Scientist: The target is ribonuclease H from Opiinae: MEKIQELAYQHLQQAKLHSKQLHDRDARPLELKIGQFAYVQKEPKLGKLDQAYTGPYEIGMEGRIPVYVDGSCSFNGDVRAKAGIGIWFGEKHPLNTYKTLDGTRATNIIAETAATVEACKICLRHDIQRMTILTDSKYLTSSMTQHLPKWKANGWLTSKGKRVVNQLLLQQLDQLMQQLDVQLTYIAGHKGIHGNERADELAKLGSELHQ

The starting minibinder is: DLEKEYKDALKFLDQIEKDLKSVQKAFFDDINKLIEAVMKSGGGNDEIIRFLDRLQKDMREFVAWQALNLDDADDPVAALLRRYRRRRRRRHRR

Modelled complex:
């Protein structure tokens, strides 16, 4: 008991330091890259260039619609968990959505994956064939880019022969990504990226529907 | 001899994973208790609750990502052991 409380206090202090470091970095001006310069030279023109400008380091959107996803979870991993997902296509976009995430012991990791699955489902229903899904989950992007091939080859087993956690959601996402031309892109959370902040706000609304 | 070395390495990695999961569970259980206590204290602590929720999100993301990294480190040792055992069985069954 006392060791657990001490460890929790140490983690809380480290997270406060980490949050301060992120806040200090967010106070610095954004640095523009050569690709962003190309977008700044735009005339007030349609669609593709405007959408490419809304994503950090998104160079040449090439007909892909940017979609920001995020998950929210209170009491993460507890029976009291309140979780939601948020999906943001753009300012005042009619497909922007939030939903509660049903299920006991929801976690942030489950919510992040579920948000991406739902974004793909929305795109499929509305004949959006090519998209860039932007997520702040390194677990999700690593799972789908670095680990997916070995899991499909070995029957979704860890090195210890146990089933991969979140197998069902990850399999569902893989099947959707085979039907759609999806680029899954990691963006750093808490960096003031507008679309990520909007998706986070939507996810929190989704989690509040449980009340 | 070589098989024993692979088994010992896998056992060591398994024990590290179990120890990490135990500590991580205790940490997250305590954070959830803290959130509950702050919520019951009568409000005005929304900033603290948002901070604790973000702490949980960042830590759970980090933990999940590190579990993938641990599995990657374990994977080549397990593959070598499986290959070694398969070669031994083929020699005996011929």
């Amino acid at each position: 008991m006392e060791k657990i409380q001490e460890l929790a206090y140490q983690h809380l202090q480290q997270a406060k330091l980490h949050s301060k470091q992120l806040h200090d970095r967010d106070a610095r001006p954004l640095e523009l890259k050569i690709g962003q310069f190309a977008y700044v030279q735009k005339e007030p023109k349609l669609g593709k260039l405007d959408q490419a400008y809304t994503g950090p380091y998104e160079i040449g959107m090439e007909g892909r619609i940017p979609v920001y996803v995020d998950g929210s979870c209170s009491f993460n991993g507890d029976v009291r968990a309140k979780a939601g997902i948020g999906i943001w296509f753009g300012e005042k976009h009619p497909l922007n959505t939030y939903k509660t995430l049903d299920g006991t012991r929801a976690t942030n990791i489950i919510a992040e994956t579920a948000a991406t699955v739902e974004a793909c489902k929305i795109c499929l229903r509305h004949d959006i064939q090519r998209m860039t899904i932007l997520t702040d989950s390194k677990y999700l992007t690593s799972s789908m880019t670095q680990h997916l091939p070995k899991w499909k080859a070995n029957g979704w087993l860890t090195s210890k022969g146990k089933r991969v956690v979140n197998q069902l959601l990850l399999q569902q996402l893989d099947q959707l990504m085979q039907q759609l031309d999806v680029q899954l892109t990691y963006i750093a959370g808490h960096k003031g990226i507008h679309g990520n902040e909007r998706a986070d706000e939507l996810a929190k609304l989704g989690s509040e529907l449980h009340q | 001899d070589l098989e024993k070395e692979y088994k010992d390495a896998l056992k060591f990695l398994d024990q590290i994973e179990k120890d990490l999961k135990s500590v991580q569970k205790a940490f997250f259980d305590d954070i959830n208790k803290l959130i509950e206590a702050v919520m019951k204290s009568g409000g005005g602590n929304d900033e603290i609750i948002r901070f604790l929720d973000r702490l949980q999100k960042d830590m759970r993301e980090f933990v999940a990502w590190q579990a993938l990294n641990l599995d990657d480190a374990d994977d080549p040792v397990a593959a070598l052991l499986r290959r070694y055992r398969r070669r031994r069985r083929r020699r005996h069954r011929r």

All structures and binding outcomes here are computed, not measured.

Would ordering M59F with E61D give me a better binder?

Colleague: No, a far worse one is predicted. Binder Met59 only grazes target His11, while binder Glu61 hydrogen-bonds to target Ser137 and the backbone of Lys138 and Tyr139. The mutant cannot be placed reliably, and neither substitution can be singled out. The starting design remains our template.

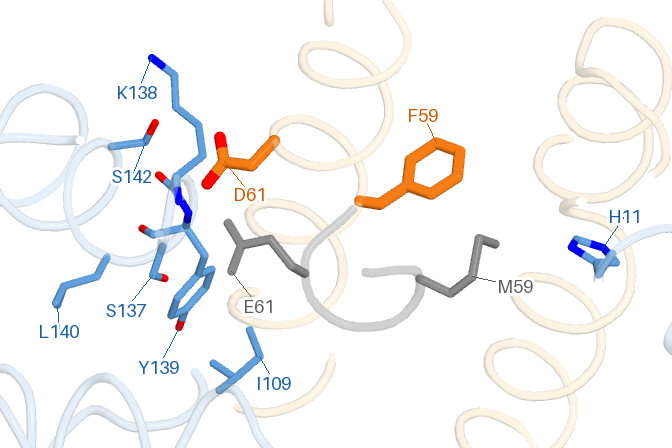
M59F and E61D overlaid on the template's pose, with old side chains gray, new ones orange and target residues, including His11 and Ser137, blue. In every panel, a dashed line is a polar contact in that particular model; the description keeps to bonds found in a majority of the models.

Scientist: Could D53Y cost the binder some grip?

Colleague: Yes, the predicted grip loosens, so the template stays. Binder Asp53 just brushes target Cys73 and Ser74. The tyrosine mutant's placement is uncertain, leaving the loss unexplained.

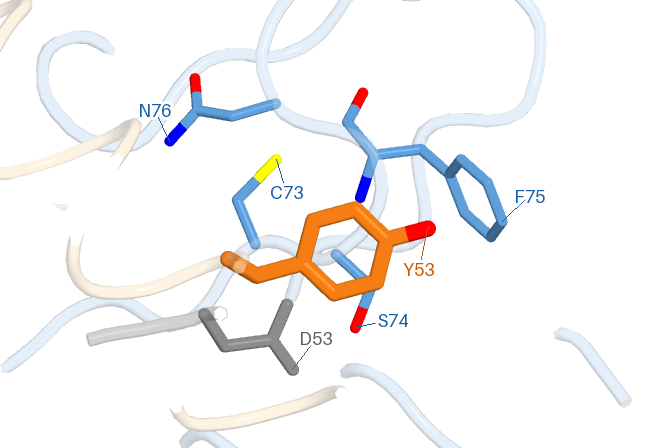
D53Y overlaid on the template's pose near target Cys73, Ser74 and Phe75.

Scientist: F51W with F62E: keep or toss?

Colleague: Keep; predicted binding improves, making this the template. Binder Phe51 rests against target Leu12 and Ala15; the larger tryptophan covers Gln14, Ala15 and His18. Binder Phe62 has no stable partner, whereas glutamate touches target Leu7 and forms salt bridges with Lys3 and Lys138. The pose shifts, bringing binder Met59 against target Ile4 and Ala8. The broader ring, the charge pairing or both may help.

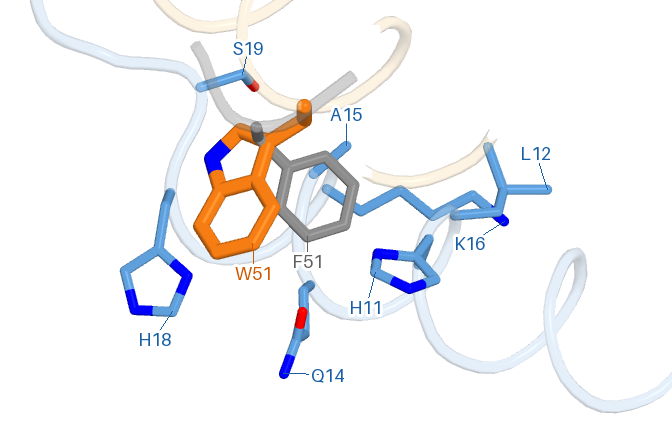
F51W beside target Gln14, Ala15 and His18.

Scientist: Does W51L with W65D make it a weaker binder?

Colleague: Yes, much weaker in the prediction, so we drop both. They remove binder Trp51's ring from target Ala15 and His18, and binder Trp65, which lies against target Lys138 and hydrogen-bonds to Ser142. Lost aromatic surface may matter, but no dependable pose emerges.

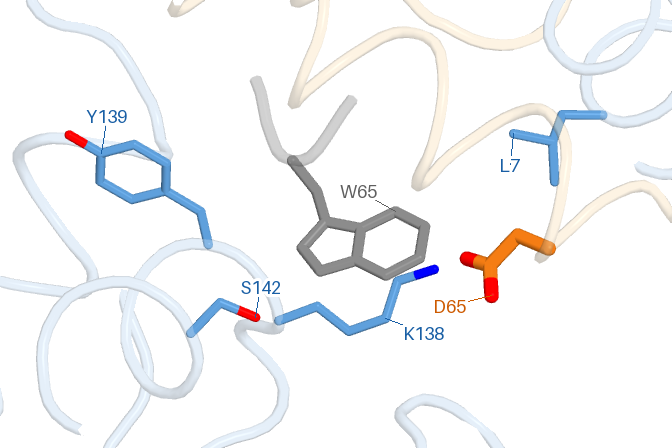
W65D overlaid on the template's pose near target Lys138 and Ser142.

Scientist: Would N32T with D71L strengthen the grip?

Colleague: No, the modelled grip weakens sharply. Binder Asn32 touches target Phe75 and hydrogen-bonds to Asn76's backbone. Binder Asp71 forms a salt bridge with target Lys150 and hydrogen-bonds to Ser159, which leucine's side chain cannot do. The mutant has no trustworthy placement, and either substitution could be responsible.

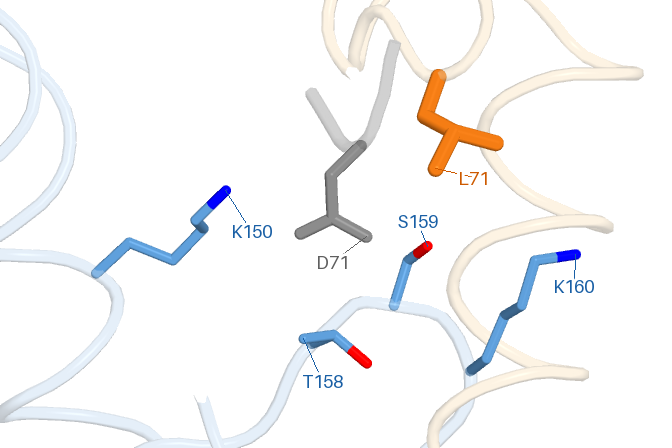
D71L overlaid on the template's pose near target Lys150 and Ser159.

Scientist: Does M59F alone render the binder less effective?

Colleague: Yes, it is predicted to be far less effective. Binder Met59 nestles against target Ile4, Leu7 and Ala8. A rigid ring may not fit where flexible methionine does, though the mutant's pose is unresolved.

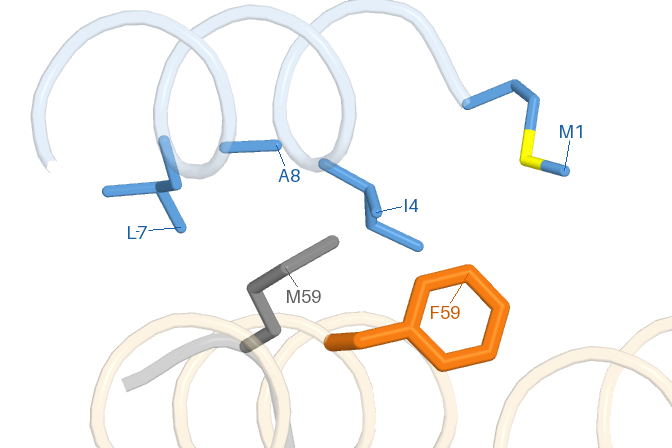
M59F overlaid on the template's pose near target Ile4, Leu7 and Ala8.

Scientist: Would ordering E17S give me a better binder?

Colleague: No, expect a much worse one. Binder Glu17 forms a salt bridge with target Lys160, which short, neutral serine cannot replace. Without a reliable mutant pose, it is unclear whether that explains so large a drop.

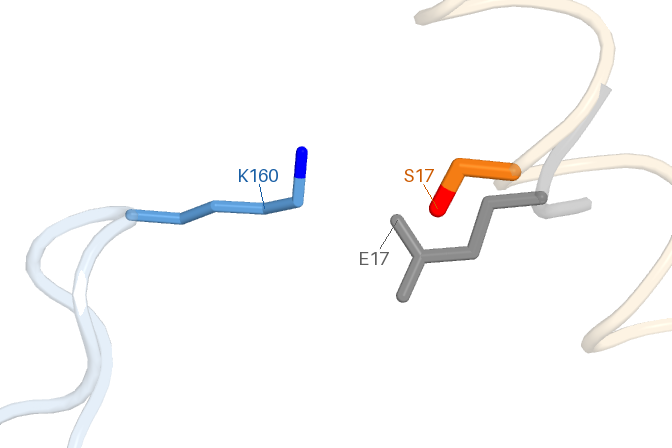
E17S overlaid on the template's pose near target Lys160.

Scientist: Could R54P cost some grip?

Colleague: Yes, the computed grip loosens greatly. Binder Arg54 touches target His11 and hydrogen-bonds to His190. The mutant finds no convincing placement; proline removes that long side chain and probably disturbs the binder's second helix.

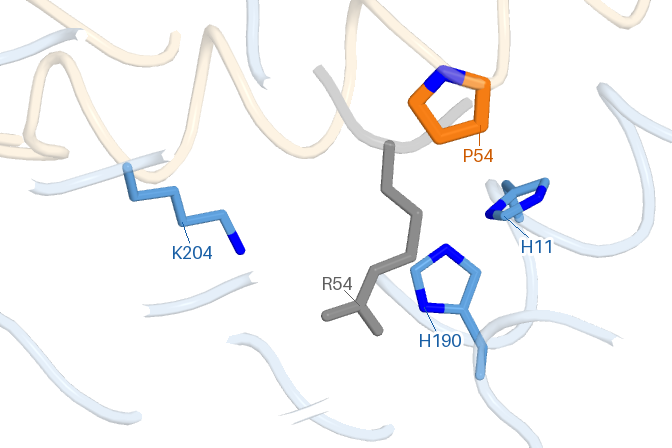
R54P overlaid on the template's pose near target His11 and His190.

Scientist: R60S with E61K: keep or toss?

Colleague: Toss; predicted binding worsens severely. Binder Arg60 hydrogen-bonds to target Asn76, which serine may not reach. Lysine cannot accept hydrogen bonds from the target's Lys138 and Tyr139 backbone as binder Glu61 does. Either loss could matter, and the pose is uncertain.

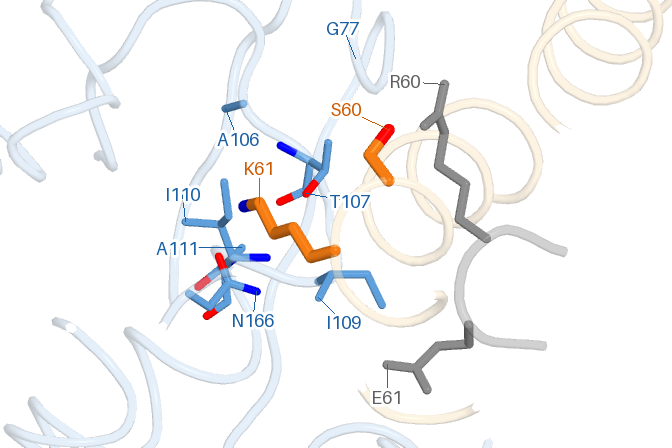
R60S and E61K overlaid on the template's pose near target Thr107 and Ile109.

Scientist: Does R54F with E61D make it a weaker binder?

Colleague: Yes, weaker as modelled. Binder Asp61 preserves glutamate's hydrogen bonds, while binder Phe54 touches target Gly189 and His190 without arginine's hydrogen bond. The pose shifts, and binder Asn32 and Ile35 leave target Phe75. The two substitutions' effects cannot be separated.

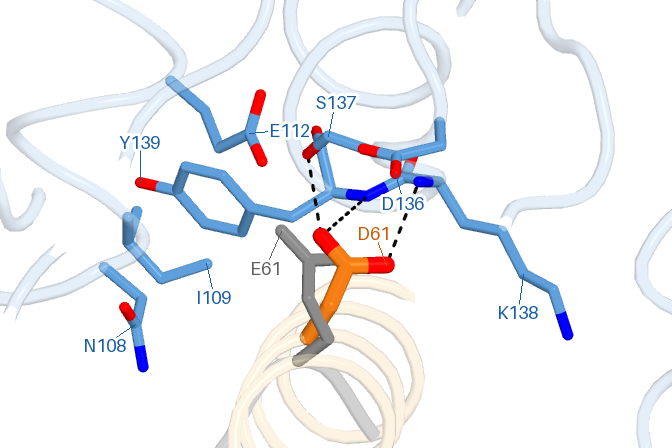
E61D beside target Ser137, Lys138 and Tyr139.

Scientist: Would D46T with R54V strengthen the grip?

Colleague: No, the predicted grip is far weaker. Binder position 46 makes no lasting contact either way. Binder Val54 still touches target His190 but loses the hydrogen bond and the His11 contact. In the shifted pose, binder Trp51 also leaves target His18. Valine seems the likelier cause, though it is not tested alone.

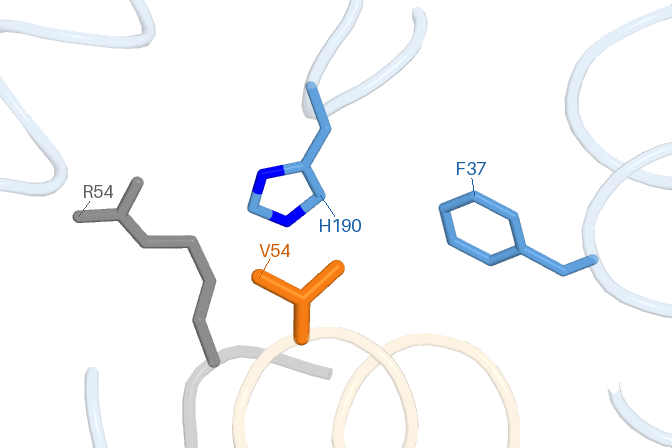
R54V near target Phe37 and His190, with the template overlaid on the new pose.

Scientist: Does D71S render the binder less effective?

Colleague: Yes, far less effective by prediction. The pose shifts, and binder Ser71 still touches target Thr158 and bonds to Ser159 through its own backbone. Gone are aspartate's side-chain hydrogen bonds and its salt bridge with target Lys150, suggesting that the carboxylate matters.

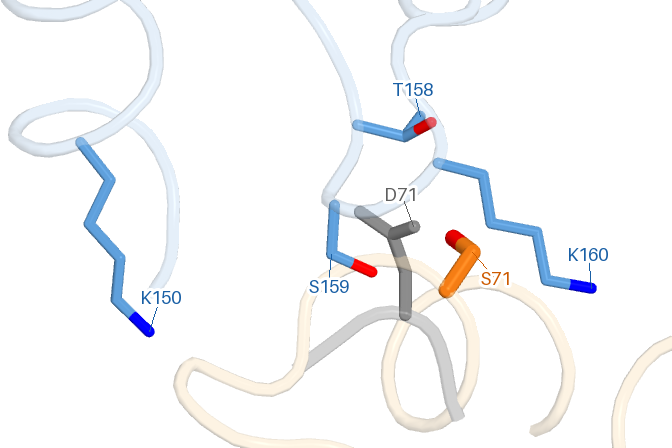
D71S beside target Lys150, Thr158 and Ser159.

Scientist: Would ordering R54K give me a better binder?

Colleague: No, a roughly equivalent one is predicted, so the template keeps arginine. Binder Lys54 touches target His190 without hydrogen-bonding, so a long, positive side chain may matter more than that bond. Binder Glu17 also loses its bridge to target Lys160, so that bridge alone may not explain E17S.

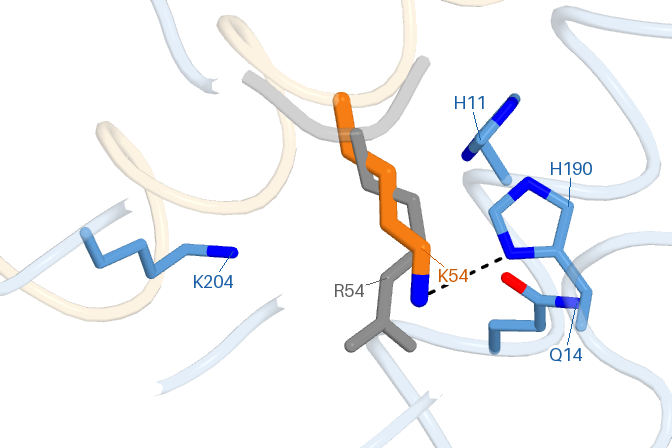
R54K beside target His11, His190 and Lys204.

Scientist: Could D53Y cost the current template some grip?

Colleague: No, the predicted grip tightens greatly, and this becomes the template. Binder Asp53 touches target Ser74; tyrosine also lies against Phe75 and hydrogen-bonds to its backbone. The pose shifts: binder Asn32, Ile35 and Met39 leave target Phe75, while binder Leu10 and Leu13 meet target Lys160. Since D53Y hurts the starting design, its benefit apparently depends on F51W, F62E or both.

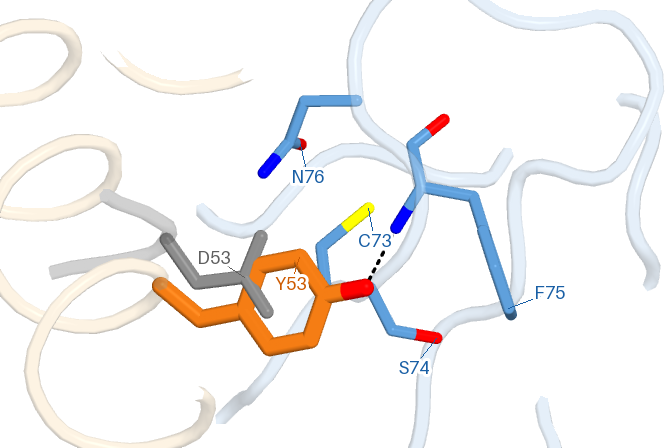
D53Y beside target Ser74, Phe75 and Asn76.

Scientist: R54Y with W65Y: keep or toss?

Colleague: Toss; computed binding worsens greatly. Binder Tyr54 trades arginine's salt bridge with target Asp200 for hydrogen bonds to Asp200 and Lys204. Binder Tyr65 keeps tryptophan's contact with target Lys138 and adds Ser142. The pose moves, and binder Leu10, Leu13 and Asp14 lose target Lys160. The lost charge pairs may outweigh the gains, but neither substitution is isolated.

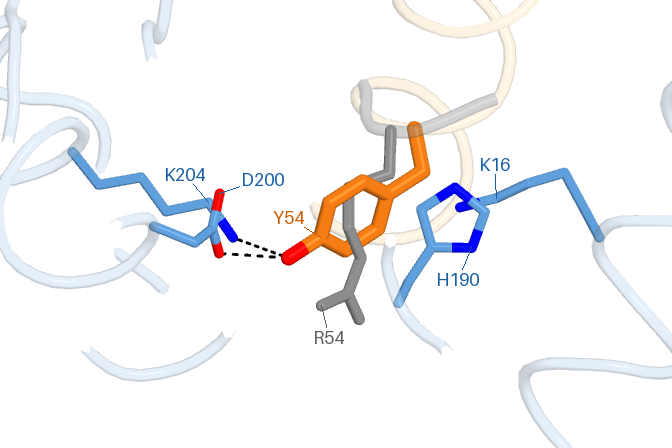
R54Y beside target His190, Asp200 and Lys204.

Scientist: Which design comes out best?

Colleague: The one carrying F51W, D53Y and F62E, which has a confidently modelled interface and is predicted to bind far better than the start: DLEKEYKDALKFLDQIEKDLKSVQKAFFDDINKLIEAVMKSGGGNDEIIRWLYRLQKDMREEVAWQALNLDDADDPVAALLRRYRRRRRRRHRR

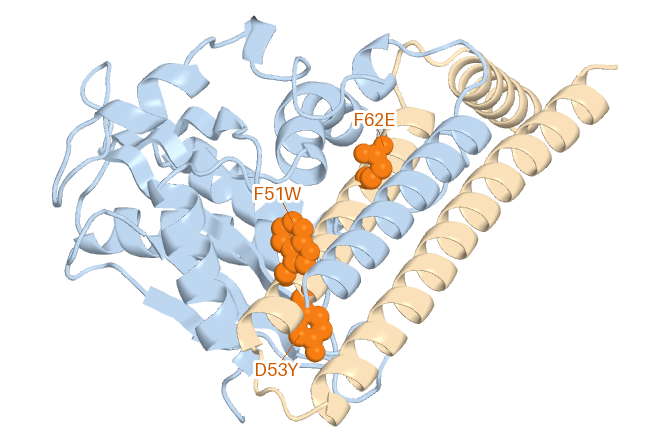
The final complex, with the target pale blue, the binder pale orange and F51W, D53Y and F62E as orange spheres.

Scientist: What does this target want from a binder?

Colleague: The predictions favor a second helix with well-placed charges. Binder Lys57 pairs with target Asp70, Glu112 and Asp136; binder Glu61 bonds to target Ser137 and the neighboring backbone; and binder Asp71 engages target Lys150 and Ser159. Binder position 54, beside target His190 and Asp200, does best with arginine or lysine.

They also favor binder Trp51 and Glu62 together, now meeting target Gln5 and Lys138 respectively, and, with those in place, binder Tyr53 against target Phe75. Binder Met59 supplies flexible hydrophobic contact with target Leu12 and Ala15, and binder Leu68 sits against target Tyr139 and Trp151. From the first helix, binder Asp14 and Glu17 pair with target Lys160.

On the binder, the predictions argue against phenylalanine at 59, proline at 54 and serine at 17 or 71. Less certainly, because the evidence comes from paired substitutions, they discourage other uncharged residues at 54 and replacing Arg60, Glu61 or Trp65.